# Nanobody variants against a Nudix hydrolase domain-containing protein

Target, a Nudix hydrolase domain-containing protein: MTMLYKKKVHAYITREKEGVMQLLVFKHRDIREAGIQVPGGTVYEGETLEAAILREVQEESGLRHFCIERFLSDYIIYMKEKKEYQKRHFFHISLLTDVKDTWEHIVSAGEEDKGLVFCYEWIDINKCPELAGKQGEFLHLLEDVYVK

Starting nanobody (numbered sequentially, not by an antibody scheme): QVQLVETGGGLVQPGGSLRLSCTASGFTFSMFDMNWVRQAPGKGLEWLSGIFNGGGYTYYADSVKGRFTISRDNAKNTLYLQMNSLQPDDTAVYFCAKNQYDGVPSRGIDDLDIWGQGTQVTVSS

Here is the predicted structure of the unmutated complex.
């Protein structure tokens, strides 16, 4: 295999509300077939994974007050429609301030997503539906953090 | 104690200017978006303006756009409203208020959790 890997980051943003651990997800307002997703995107040349996830969360959600709890894991996947391999890195993110139960965000930057509208909502992490593009691969790693 | 205290209200002639201040205590002011709201005699609450926690983005209701300017000084824990070209229908009690949430600018009062006591502005000839 001679193709280079594109580095991607993805954020599992969680909160506890009324004793329930919740995951922040979004849907595209205008592209229903895109499915349910978590914030994320491409790591730029010279950018660390941590810098990329902080930037992507702000760009894609509008959130400004959060922190990385830890790196969870990664995997490599072949994207047929883009004819590329991607290495996707997943981070657990916590909030420093309150966040609304739902909102819409117009994506402010990014090569592929600028100008799209993302509709955010919270879901019970134990009842999470299948996320698009295998983005849910490491949700099970959050169970150990919140079971106790 | 979490507290917002408005000052700077008073009597002013039509066409005049006034600057309101709002001093915050008991919370980390620089973490939160802030807003101005007013209540005219016998009327409901009217949201006027908001500003992001860092001060880099401001937004206004159509009724005051171009005449009012919101600003903040995070080092002094103070929010400001500069009001120019005042008219009699600007007569109201003016409140500062804190947005509860990160991420989404408030363009109404539903997201505002901490309110000041208000300061009276009267525009009269």
């Amino acid at each position: 295999m001679t193709m280079l890997y594109k580095k991607k980051v993805h954020a599992y943003i969680t909160r506890e509300k009324e004793g329930v651990m919740q995951l922040l997800v979004f849907k595209h307002r205008d592209i229903r077939e895109a499915g349910i997703q978590v914030p994320g995107g491409t790591v730029y040349e010279g950018e660390t994974l941590e810098a990329a996830i902080l930037r992507e969360v702000q760009e894609e959600s509008g959130l400004r007050h959060f922190c990385i709890e830890r790196f969870l894991s990664d995997y490599i996947i072949y994207m047929k429609e883009k004819k590329e391999y991607q290495k996707r890195h997943f981070f657990h993110i916590s909030l420093l301030t309150d966040v609304k139960d739902t909102w819409e965000h117009i994506v402010s930057a990014g090569e592929e997503d600028k100008g799209l509208v993302f509709c955010y909502e919270w879901i019970d992490i134990n009842k999470c539906p299948e996320l698009a593009g295998k983005q849910g691969e490491f949700l099970h790693l959050l169970e150990d953090v919140y079971v106790k | 104690q979490v507290q917002l205290v408005e000052t700077g209200g008073g009597l002013v002639q039509p066409g005049g200017s006034l600057r309101l201040s709002c001093t915050a205590s008991g919370f980390t002011f620089s973490m939160f978006d802030m807003n101005w709201v007013r209540q005219a005699p016998g009327k409901g609450l009217e949201w006027l303006s908001g500003i992001f926690n860092g001060g880099g983005y401001t937004y206004y209701a159509d009724s005051v756009k171009g005449r009012f300017t919101i600003s903040r000084d995070n080092a002094k824990n103070t929010l400001y409203l500069q009001m120019n070209s005042l008219q009699p229908d600007d007569t109201a009690v003016y409140f500062c208020a804190k947005n509860q949430y990160d991420g989404v600018p408030s363009r109404g009062i539903d997201d505002l959790d901490i309110w000041g006591q208000g300061t009276q502005v009267t525009v009269s000839s």

All structures and binding outcomes here are computational estimates, and none has been measured.

## Trial 1: Phe32→Ile + Phe52→Val + Gly103→Ser

This variant is far inferior to the starting design by the score, so the start remains the current lead. In the lead, binder Phe32 rests on target Thr97, Phe52 lies against target Arg64, and Gly103 grazes target Gly62, Leu63 and Arg64. The variant cannot be placed reliably. Losing two aromatic rings or crowding the space beside the glycine could be responsible.

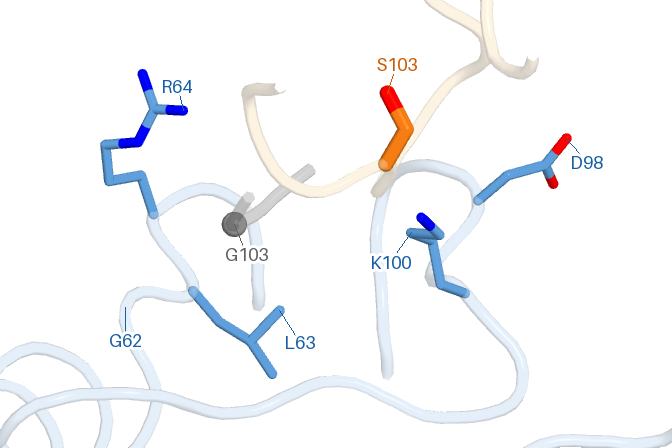
Gly103→Ser, overlaid on the earlier pose, with the old residue gray, the new one orange, and target residues including Gly62, Leu63 and Arg64 blue. Each close-up shows one of several predicted models, with close polar atoms joined by dashes; a bond that most other predictions lack is treated as absent in the text.

## Trial 2: Phe52→Asp + Asp102→Glu

By the score, the pair is markedly inferior to the current lead. Binder Asp102 forms a salt bridge with target Arg64 and hydrogen-bonds to the backbone of target Arg64 and His65, while its own backbone bonds to that of target Asp98. No dependable pose emerges for the variant. Glutamate may be too long for this network, and aspartate at 52 removes the ring against the arginine.

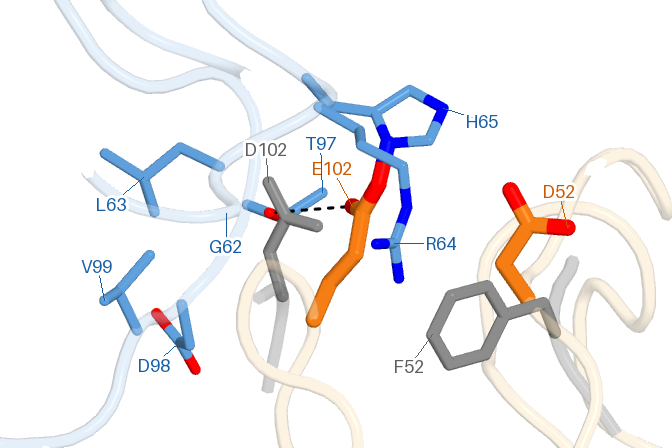
Asp102→Glu and Phe52→Asp near target Arg64, His65 and Asp98.

## Trial 3: Phe32→Tyr + Asp33→Glu + Phe52→Tyr

These three mutations give a far inferior score and are discarded. In the current lead, binder Asp33 makes a salt bridge with target Arg64, the residue that binder Phe52 also touches. The variant's placement is uncertain. Each mutation is conservative, which suggests that the fit around target Arg64 or Thr97 is sensitive to small increases in size or polarity.

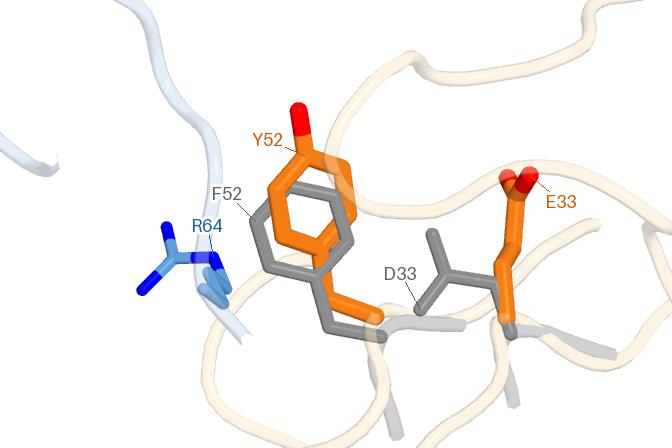
Phe52→Tyr and Asp33→Glu beside target Arg64.

## Trial 4: Asn53→Glu + Tyr101→Ala + Asp111→Lys

The score ranks this combination as greatly inferior, and the current lead stands. Binder Asn53 hydrogen-bonds to target Arg64 and His65, Tyr101 covers target Asp98, Val99 and Lys100, and Asp111 forms a salt bridge with that lysine. Without a trustworthy model of the variant, the cause is open. Alanine offers little packing surface, and lysine at 111 could turn attraction into repulsion.

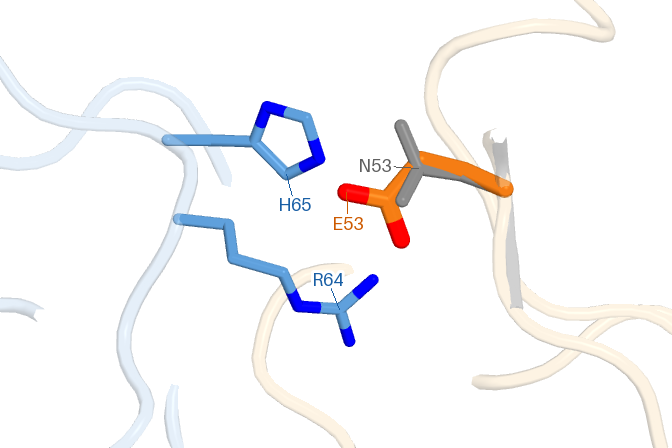
Asn53→Glu, overlaid on the earlier pose, with target Arg64 and His65.

## Trial 5: Asn53→Ser

Serine at 53 is far superior by the score, and this variant becomes the current lead. In CDR2, asparagine hydrogen-bonds to target Arg64 and His65 and leans on His65, whereas serine keeps only a hydrogen bond to His65. Fewer contacts do not by themselves explain the gain. The smaller side chain may let neighbouring loops settle, since binder Met31 now reaches target Leu96 and Thr97 as well as His65.

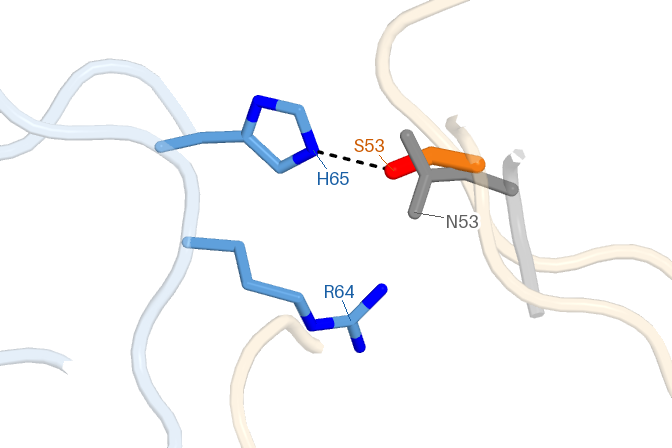
Asn53→Ser next to target Arg64 and His65.

## Trial 6: Met31→Leu + Asp102→Met

The double mutant is far inferior by the score and is dropped. Binder Met31 lies across target His65, Leu96 and Thr97, and Asp102 holds the polar network around target Arg64. The variant has no reliable pose. Methionine cannot reproduce the carboxylate's salt bridge or hydrogen bonding, a plausible cause, although the branched leucine at 31 may contribute.

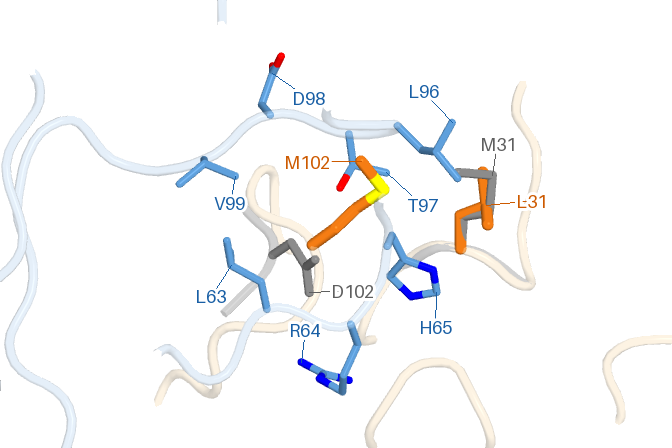
Asp102→Met and Met31→Leu, overlaid on the earlier pose, with target Arg64, His65, Leu96 and Thr97.

## Trial 7: Ser30→Glu + Phe32→Glu

With both glutamates in CDR1, the design scores as greatly inferior to the current lead. Binder Ser30 originally brushes target His65 and Phe32 sits on target Thr97, but neither glutamate keeps a stable contact. Loss of the ring's packing probably matters, and added negative charge may be costly where it finds no partner.

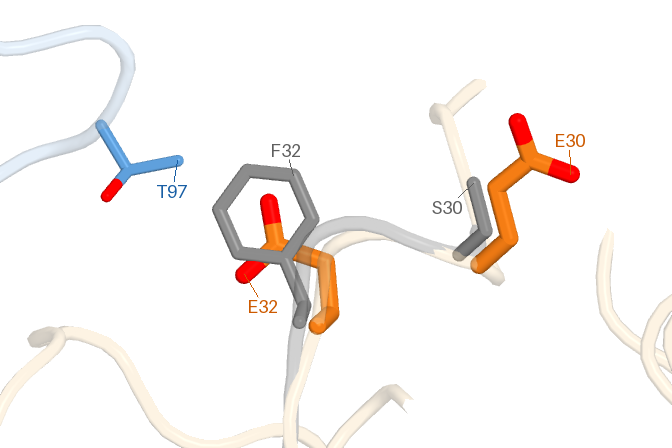
Phe32→Glu and Ser30→Glu with target Thr97.

## Trial 8: Phe52→Val

On its own, valine at 52 is inferior by the score, so phenylalanine stays. Valine still touches target Arg64, but the salt bridges from binder Asp33 and Asp102 to that arginine both disappear. The broad aromatic ring may hold the arginine where the two carboxylates can reach it.

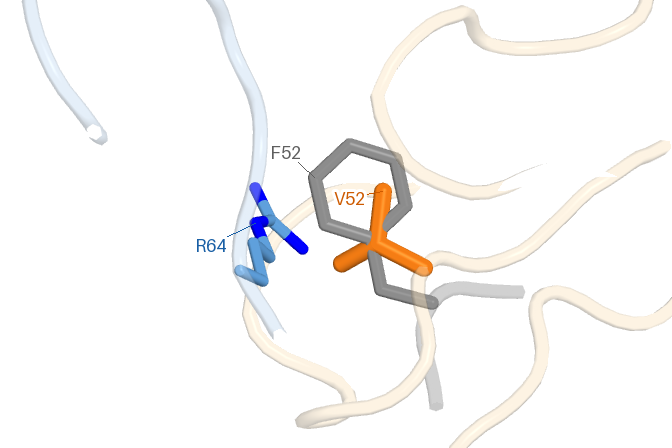
Phe52→Val beside target Arg64.

## Trial 9: Ser30→Thr + Tyr101→Phe + Val104→Pro

This set is superior by the score, and all three mutations pass into the current lead. Each new residue keeps its predecessor's partners: Thr30 skims target His65, Phe101 covers target Asp98, Val99 and Lys100, and Pro104 meets target Trp103. The backbone of binder Gly103 also gains a hydrogen bond to target Arg64. Proline may steady this part of CDR3, but its effect is not isolated.

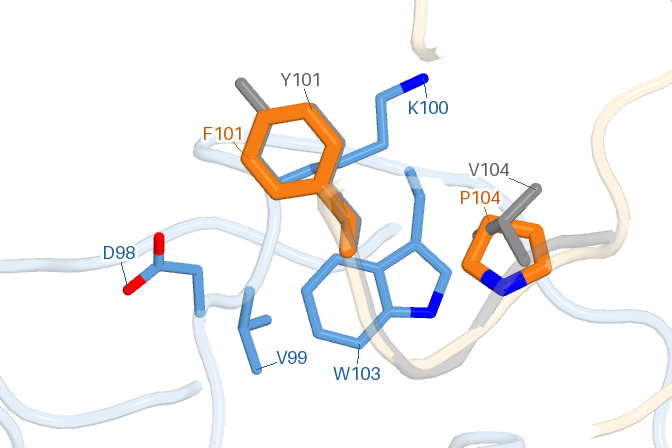
Tyr101→Phe and Val104→Pro with target Asp98, Val99, Lys100 and Trp103.

## Trial 10: Phe52→Arg + Phe101→Glu + Asp111→Asn

A far inferior score leaves the current lead unchanged. The mutations replace the ring on target Arg64, the ring over target Asp98 to Lys100, and the charge paired with target Lys100. New contacts cannot be assigned with confidence. Like charges may repel, with binder Arg52 near target Arg64 and binder Glu101 near target Asp98.

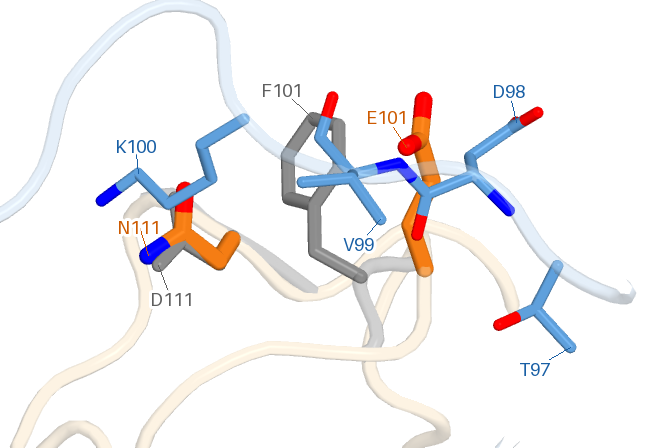
Phe101→Glu and Asp111→Asn, overlaid on the earlier pose, with target Asp98, Val99 and Lys100.

## Trial 11: Pro104→Trp

Tryptophan at 104 proves inferior by the score, and proline is retained. Proline sits against target Trp103, whereas the new side chain loses that contact and only grazes target Gly62 and His105. The bulky indole apparently cannot use the same space, so its extra hydrophobic surface brings no extra packing.

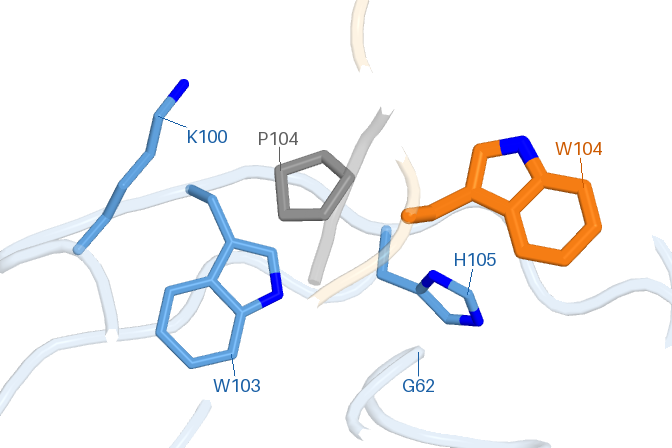
Pro104→Trp among target Gly62, Trp103 and His105.

## Trial 12: Phe101→Tyr + Gly108→Asp

Together these mutations are superior by the score and form the new current lead. The restored binder Tyr101 covers target Asp98, Val99 and Lys100, as phenylalanine does. Binder Asp108 lightly touches target Lys100, where glycine has no lasting contact, and binder Pro104 extends its packing to target Gly62 and His105. Attraction to the lysine or a small loop adjustment could help, though neither mutation can be credited alone.

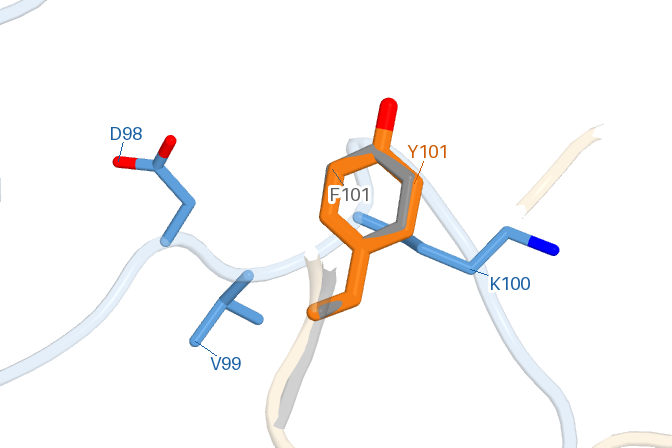
Phe101→Tyr against target Asp98, Val99 and Lys100.

## Trial 13: Met31→His

By the score, histidine at 31 is inferior, and the current lead keeps methionine. The backbone hydrogen bond to target His65 and the contact with target Thr97 persist, but packing against target His65 and Leu96 is lost. A flexible, nonpolar chain seems to span this patch better than a rigid, polar ring.

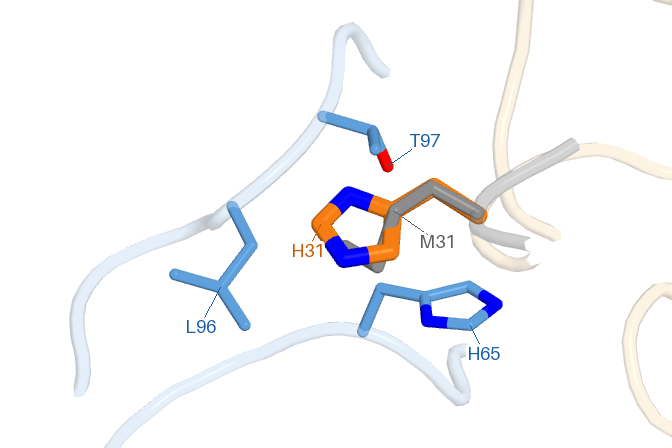
Met31→His with target His65, Leu96 and Thr97.

## Trial 14: Ser53→Leu + Pro104→Asp

This pair is markedly inferior by the score and is not kept. In the current lead, Ser53 hydrogen-bonds to target His65, and Pro104 nestles among target Gly62, Trp103 and His105. The variant yields no credible pose. Leucine adds bulk and removes the hydroxyl, while aspartate puts a charge at a packing site, and either could disturb the fit.

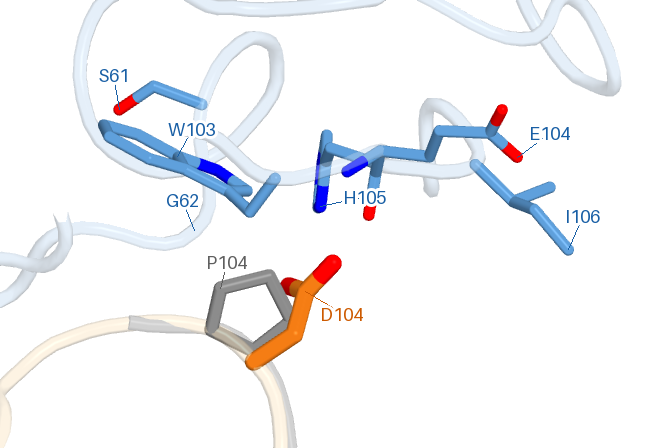
Pro104→Asp near target Gly62, Trp103, Glu104 and His105.

## Trial 15: Pro104→Arg

Arginine at binder position 104 is far inferior to the current lead by the score. Proline's packing against target Gly62, Trp103 and His105 gives way to a glancing contact with target Glu104. The pose shifts, and binder Asp111 no longer packs against target Lys100. The long, charged side chain probably fits poorly here, despite the acidic neighbour.

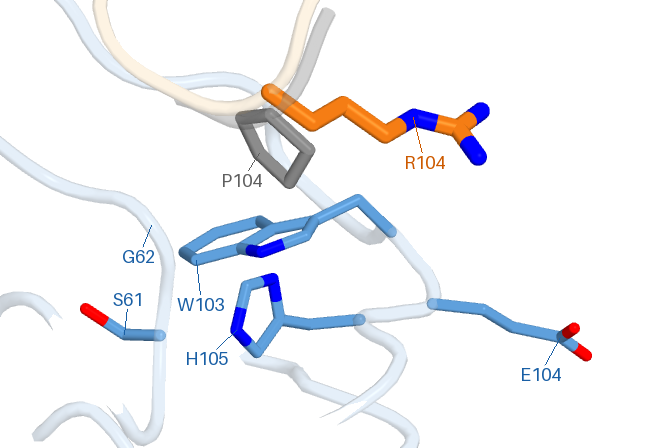
Pro104→Arg with target Ser61, Gly62, Trp103, Glu104 and His105.

## Final design: Ser30→Thr + Asn53→Ser + Val104→Pro + Gly108→Asp

The design from trial 12 is the best overall. It is far superior to the start by the score, and its interface is predicted with confidence.

Final nanobody: QVQLVETGGGLVQPGGSLRLSCTASGFTFTMFDMNWVRQAPGKGLEWLSGIFSGGGYTYYADSVKGRFTISRDNAKNTLYLQMNSLQPDDTAVYFCAKNQYDGPPSRDIDDLDIWGQGTQVTVSS

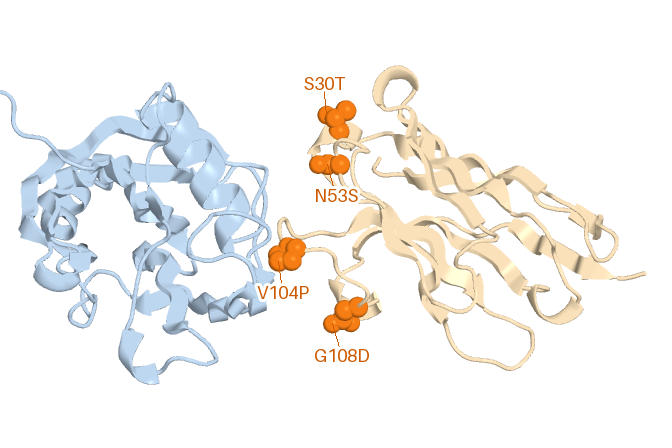
The whole final complex, with the target pale blue, the binder pale orange, and side chains that differ from the start as orange spheres.

## What the target wants from a binder

The predictions favor a binder built around target Arg64 and His65. Binder Asp33 and Asp102 pair with the arginine, Asp102 also engages the target backbone, and Phe52 supplies an aromatic face that appears to support both salt bridges. Position 53 favors a small hydrogen-bonding side chain, and serine there is the only gain traced to a single mutation.

Along target Leu96 to Lys100, the models favor a binder with flexible Met31, aromatic Phe32, tyrosine or phenylalanine at 101, and acidic Asp111. Binder Gly103 and compact Pro104 suit the surface formed by target Gly62, Arg64, Trp103 and His105. Binder Thr30 and Asp108 are peripheral, and their individual value is unresolved.

Single mutations argue against valine at 52, histidine at 31, and tryptophan or especially arginine at 104. With less certainty, because the mutations come in groups, the predictions also disfavor lengthening the aspartates at 33 and 102, removing the negative charge at 102 or 111, and replacing the aromatic residues with charged ones.